# Mutating a minibinder against a DUF2789 protein

The target is a DUF2789 domain-containing protein.

Target sequence: MSPHYHRFCELFAQLGLPADVPSIAAFIQSHSPLPPATRLEDAPFWTPAQAALLREQLVDDADWAEVTDQLNLALRAARP

Starting binder sequence: MSKEKIEKIIDIILRNYYGLTKSDREMFKREFSKAKNYVEVLVILNMFFLDLGIDRETAERIIEEVRKVI

Every structure and binding effect described here is predicted by computer, not measured.

## 1. E40Y

Problem: What happens when E40Y puts an aromatic ring in place of a glutamate on binder helix 3?

Solution: The mutant ranks worse than the starting design. E40 lies against target V21, P22 and A25, whereas the tyrosine version cannot be placed reliably on the target. The ring may fit this spot poorly.

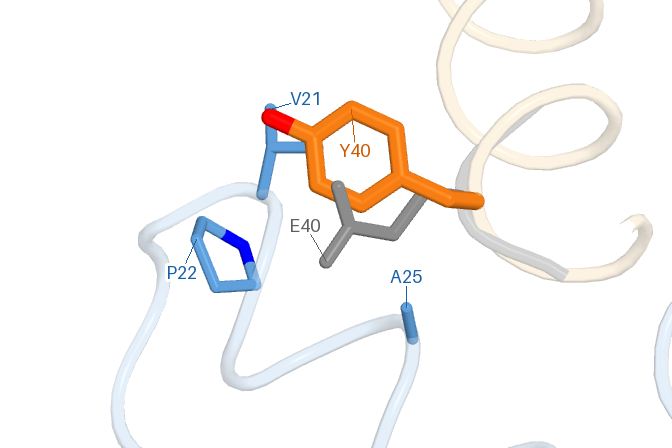
E40Y beside target V21, P22 and A25, with the old side chain in gray, the new one in orange and target residues in blue. Each close-up shows one of several predicted models, with close polar atoms joined by dashes; some don't hold up in repeat predictions, and the text doesn't count them.

## 2. M47R

Problem: Can a long, charged side chain replace methionine on helix 3, as in M47R?

Solution: This is a predicted loss. M47 rests on target Y5, F8 and V21, and with arginine no dependable binding mode emerges. Burying a charge among these largely nonpolar residues is probably costly.

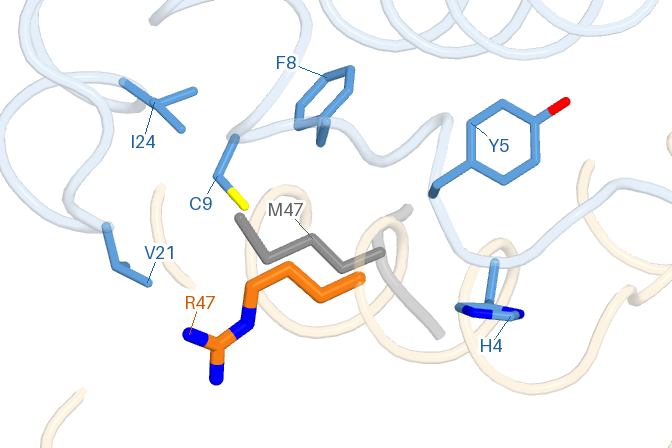
M47R with target Y5, F8, C9 and V21.

## 3. R56E

Problem: Does reversing a charge on helix 4 with R56E matter?

Solution: The ranking hardly moves, and the starting design stays. R56 forms a salt bridge with target D69, while E56 finds no lasting partner. That bridge apparently adds little, as is common for ion pairs exposed to water.

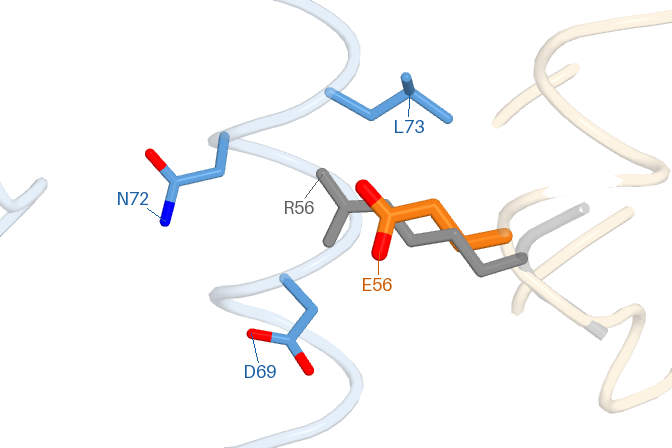
R56E near target D69, N72 and L73.

## 4. D51E/A59S

Problem: D51E/A59S lengthens an acid on helix 3 and adds a hydroxyl on helix 4. How does the pair fare?

Solution: It is computed to be about neutral and is not kept. D51 hydrogen-bonds to target H4 and to the backbone of H4 and Y5, while E51 merely leans on H4. Binder position 59 only grazes the target with either residue. Binder R67 no longer sits near the like charge of target R79, which might offset the lost bonds.

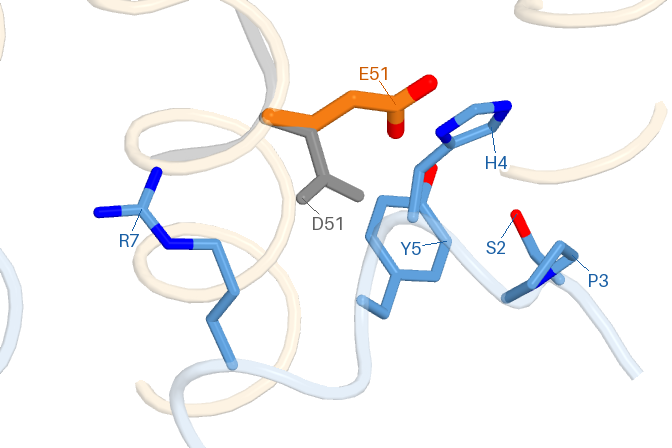
D51E with target S2, H4, Y5 and R7.

## 5. E40M/F49Q

Problem: What follows when E40M/F49Q removes both a charge and an aromatic ring from helix 3?

Solution: The pair is predicted to destabilize the complex. Beforehand, E40 touches target V21, P22 and A25, and F49 just brushes target Q70. Afterward the binder's placement is uncertain, and neither mutation can be blamed alone.

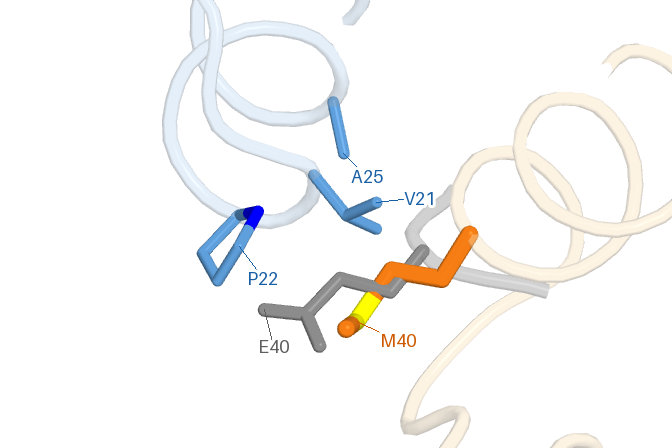
E40M facing target V21, P22 and A25.

## 6. R67A

Problem: What does trimming an arginine on helix 4 with R67A do?

Solution: The rank is essentially unchanged, so the starting design remains. Alanine removes the positive charge near target R79. Meanwhile binder N46 meets target F8, and binder E31 leaves target Y5. Any repulsion between the arginines seems to be minor.

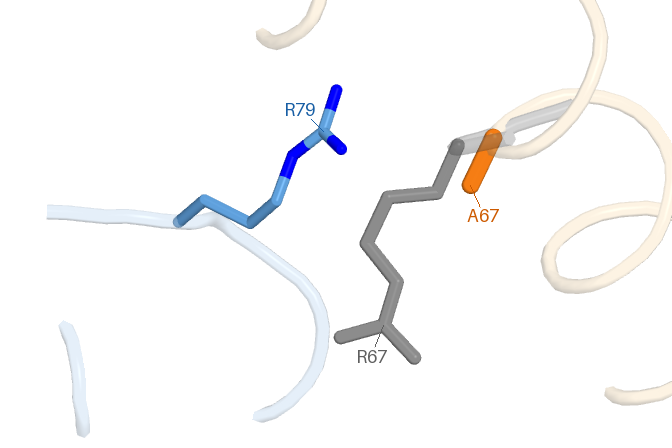
R67A next to target R79.

## 7. V39Y/D51E

Problem: V39Y/D51E enlarges two side chains at opposite ends of helix 3. Which way does the prediction go?

Solution: It is a predicted gain, and this mutant becomes the best design so far. Y39 keeps valine's contacts with target A25, I28 and Q29 and also reaches P80. E51 trades the hydrogen bonds to target H4 and Y5 for one to S2.

Nearby, binder Y38 now hydrogen-bonds to the backbone of target A78 and lies against P80, while binder L42 leaves A78. Since D51E brings no gain in mutant 4, better packing on the target's C-terminal loop is a plausible cause, although V39Y is not tested alone.

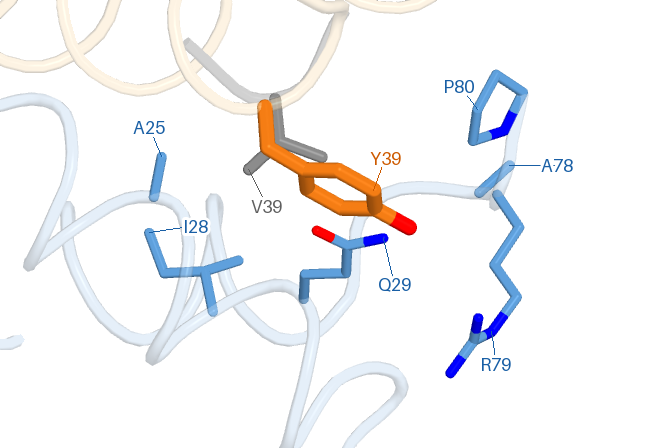
V39Y among target A25, I28, Q29 and P80.

## 8. I44P/L50Y

Problem: With V39Y/D51E carried forward, how does helix 3 respond to I44P/L50Y?

Solution: The mutant ranks far worse. Position 44 skims target V21 before and after. Y50 gains a hydrogen bond to target E66 but gives up leucine's contact with F8, and binder E40 and V43 lose target V21 and F8, respectively. Proline may distort the helix, and tyrosine may fit poorly where leucine sat, but these effects cannot be separated.

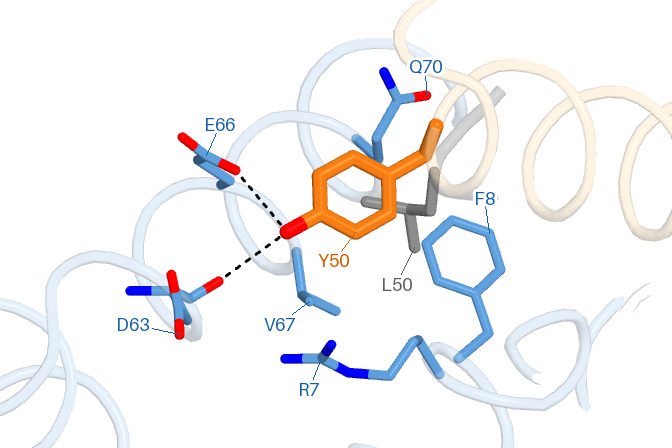
L50Y with target F8, E66, V67 and Q70.

## 9. Y39E

Problem: What if Y39E turns the new tyrosine on helix 3 into an acid?

Solution: The change is computed to be unfavorable. E39 still touches target A25 and Q29 and forms a salt bridge with R79, but it loses I28 and P80. The ring's nonpolar packing appears to be worth more than the ion pair.

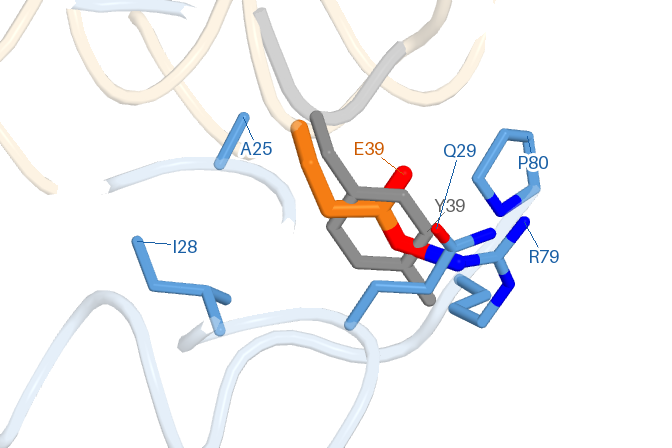
Y39E beside target I28, Q29, R79 and P80.

## 10. V43A

Problem: V43A shrinks a side chain in the middle of helix 3. What is the effect?

Solution: The mutant ranks better and is carried forward. Alanine keeps target I24 and A25 while giving up F8 and V21. Binder L42 also loses target A74, but binder I44 now rests on target V21, and binder N46 packs against and hydrogen-bonds to target Q70. A smaller residue may let the helix settle so that its neighbors fit better.

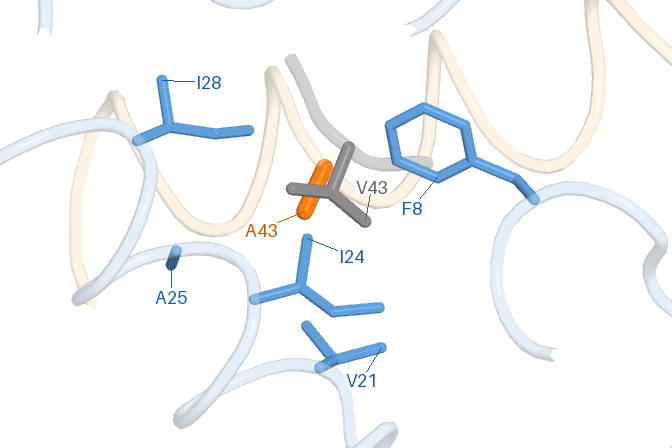
V43A facing target F8, V21, I24 and A25.

## 11. Y38F

Problem: How much changes when Y38F removes a hydroxyl near the start of helix 3?

Solution: The predicted loss is large. Y38 hydrogen-bonds to the backbone of target A78 and packs against P80, whereas F38 makes only glancing contact with A78. Binder L42 and A43 also part from target A77 and A25, respectively. The hydroxyl may hold a ring of this size in place on the loop.

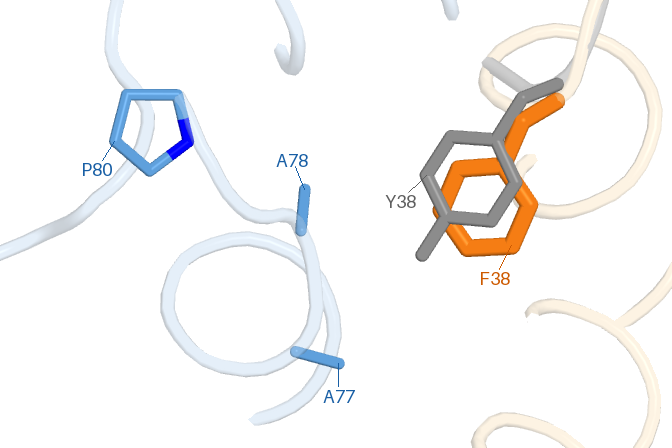
Y38F near target A77, A78 and P80.

## 12. M47E

Problem: How does a negative charge fare on helix 3 with M47E?

Solution: It is predicted to destabilize the complex greatly. In the best design so far, M47 nestles among target H6, F8, C9 and V21. E47 instead forms a salt bridge with target R7 and a hydrogen bond to the backbone of F8, and binder Y38 loses its bond to target A78. The new polar contacts seem a poor exchange for hydrophobic packing.

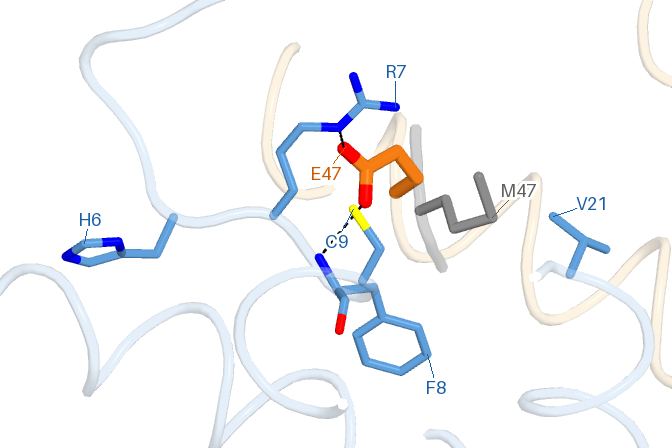
M47E with target H6, R7, F8, C9 and V21.

## 13. M47K

Problem: Lysine is flexible and unbranched, like methionine. Where does M47K rank?

Solution: It ranks far worse than the best design so far. No credible arrangement replaces methionine's packing on target H6, F8, C9 and V21. With arginine, glutamate and lysine all losing, this patch appears to disfavor charge of either sign.

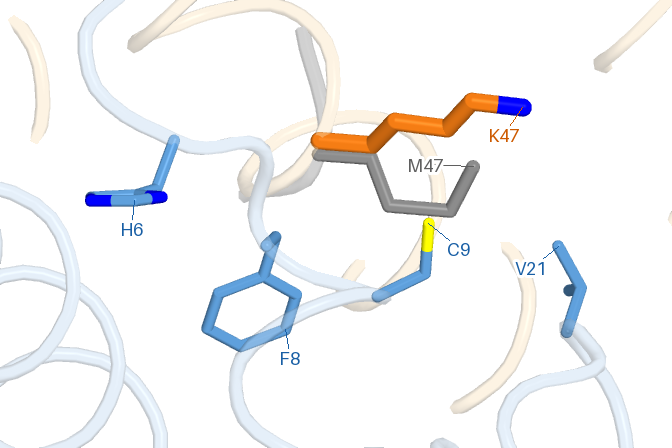
M47K among target H6, F8, C9 and V21.

## 14. N46A

Problem: Alanine generally suits a helix better than asparagine. What does N46A do on helix 3?

Solution: The result is a predicted loss. N46 touches target F8, Q70 and A74 and hydrogen-bonds to Q70, while alanine retains only F8. Binder Y38 and Y39 also slip off target P80. Asparagine's contacts may help position the whole helix.

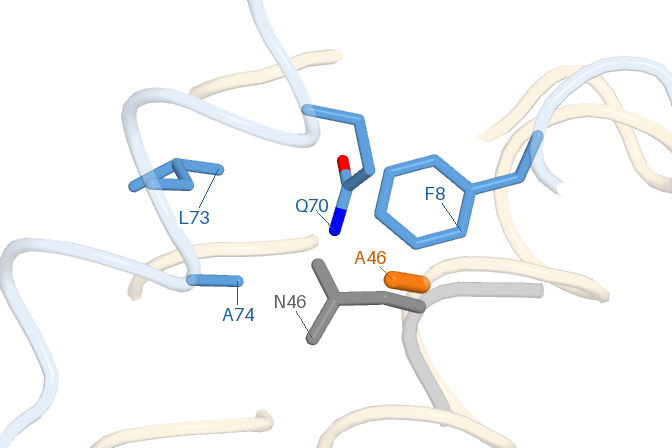
N46A beside target F8, Q70 and A74.

## 15. Y38W

Problem: What comes of a larger ring near the start of helix 3, with Y38W?

Solution: The prediction is about level, so Y38 stays. W38 keeps the contact with target P80 but lacks the hydrogen bond to A78, and binder R67 gains one to the backbone of target R79. The A78 bond therefore seems dispensable. Packing on P80, shared by tyrosine and tryptophan but missing with phenylalanine, better fits all three.

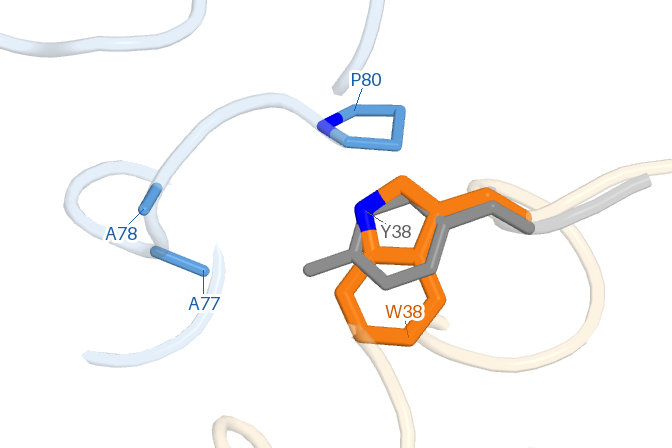
Y38W against target A77, A78 and P80.

## 16. S33E/A43V

Problem: S33E/A43V adds an acid on helix 2 and restores valine on helix 3. How does it compare?

Solution: The pair is computed to be unfavorable. Position 33 has no persistent target contact either way. V43 regains target V21, but binder I44 loses it, and binder N46 loses target F8 and its hydrogen bond to Q70. This partly reverses mutant 10 and points to valine, though S33E may contribute.

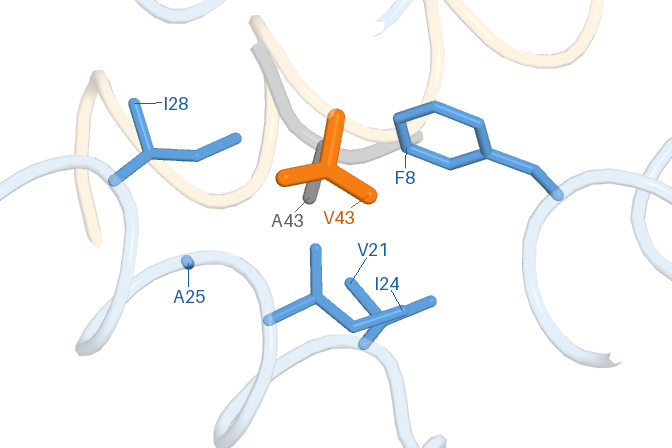
A43V with target V21, I24 and A25.

## 17. N46P

Problem: What happens when N46P places proline within helix 3?

Solution: The mutant ranks worse. P46 still touches target F8 and Q70, but the hydrogen bond to Q70 and the contact with A74 disappear. As with alanine, binder Y38 and Y39 leave target P80, despite new bonds to the loop's backbone. Losing asparagine's contacts could explain both results, with helix strain a possible extra cost here.

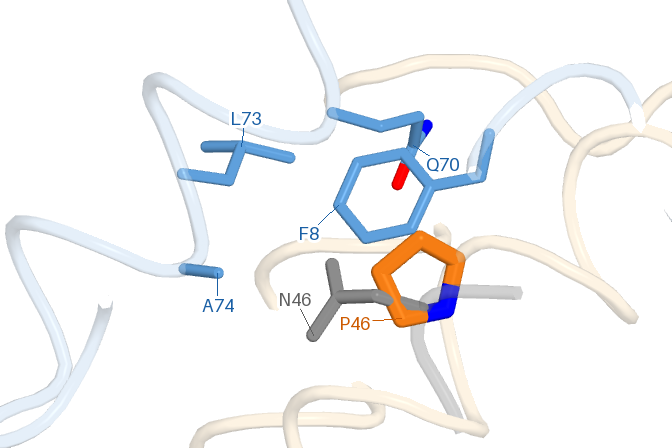
N46P near target F8, Q70 and A74.

## 18. M27D

Problem: Does swapping methionine for aspartate on helix 2, with M27D, make a difference?

Solution: The mutation is predicted to stabilize the complex and is kept. M27 has no regular partner on the target, D27 only brushes target M1, and binder A43 loses target A25. These contacts do not explain the gain.

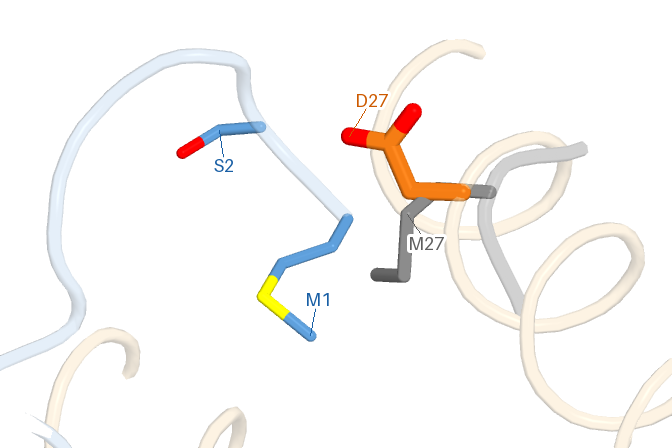
M27D beside target M1 and S2.

## What this target wants from a binder

The best design overall carries M27D/V39Y/V43A/D51E. It ranks far better than the start, and its interface is predicted with confidence.

Final binder sequence: MSKEKIEKIIDIILRNYYGLTKSDREDFKREFSKAKNYYEVLAILNMFFLELGIDRETAERIIEEVRKVI

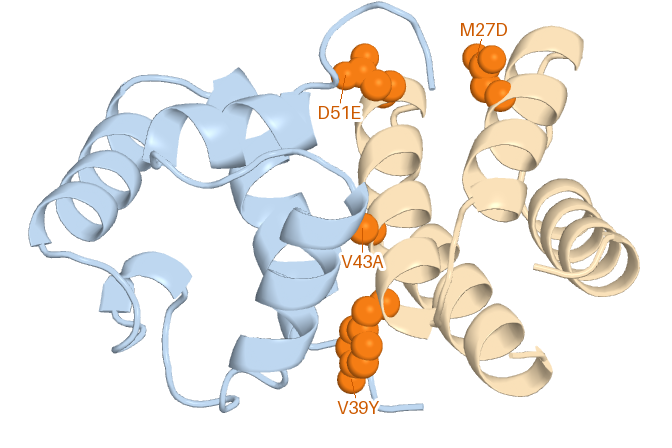
The final complex, with the target in pale blue, the binder in pale orange and the side chains changed from the start as orange spheres.

The predictions favor an interface carried by binder helix 3, with hydrophobic side chains around target F8. Binder M47 covers target H6, F8, C9 and V21, while binder L50 spans target R7, F8, E66, V67 and Q70. Nearby, the preferred binder residues are a small alanine at 43, facing target I24, and an asparagine at 46 that hydrogen-bonds to target Q70.

At the start of that helix, the predictions favor aromatic rings that reach target P80: tyrosine or tryptophan at 38 and tyrosine at 39. Glutamate remains the choice at binder position 40, and aspartate is favored at 27 for unclear reasons. Binder E51 ends up in a salt bridge with target R7, though its own benefit is unproven, and the helix 4 arginines at 56 and 67 seem to matter little.

The predictions argue against charge at binder position 47, phenylalanine at 38, glutamate at 39, tyrosine at 40, alanine at 46 and, probably, proline within helix 3. On this target, a new salt bridge is not expected to make up for lost nonpolar packing.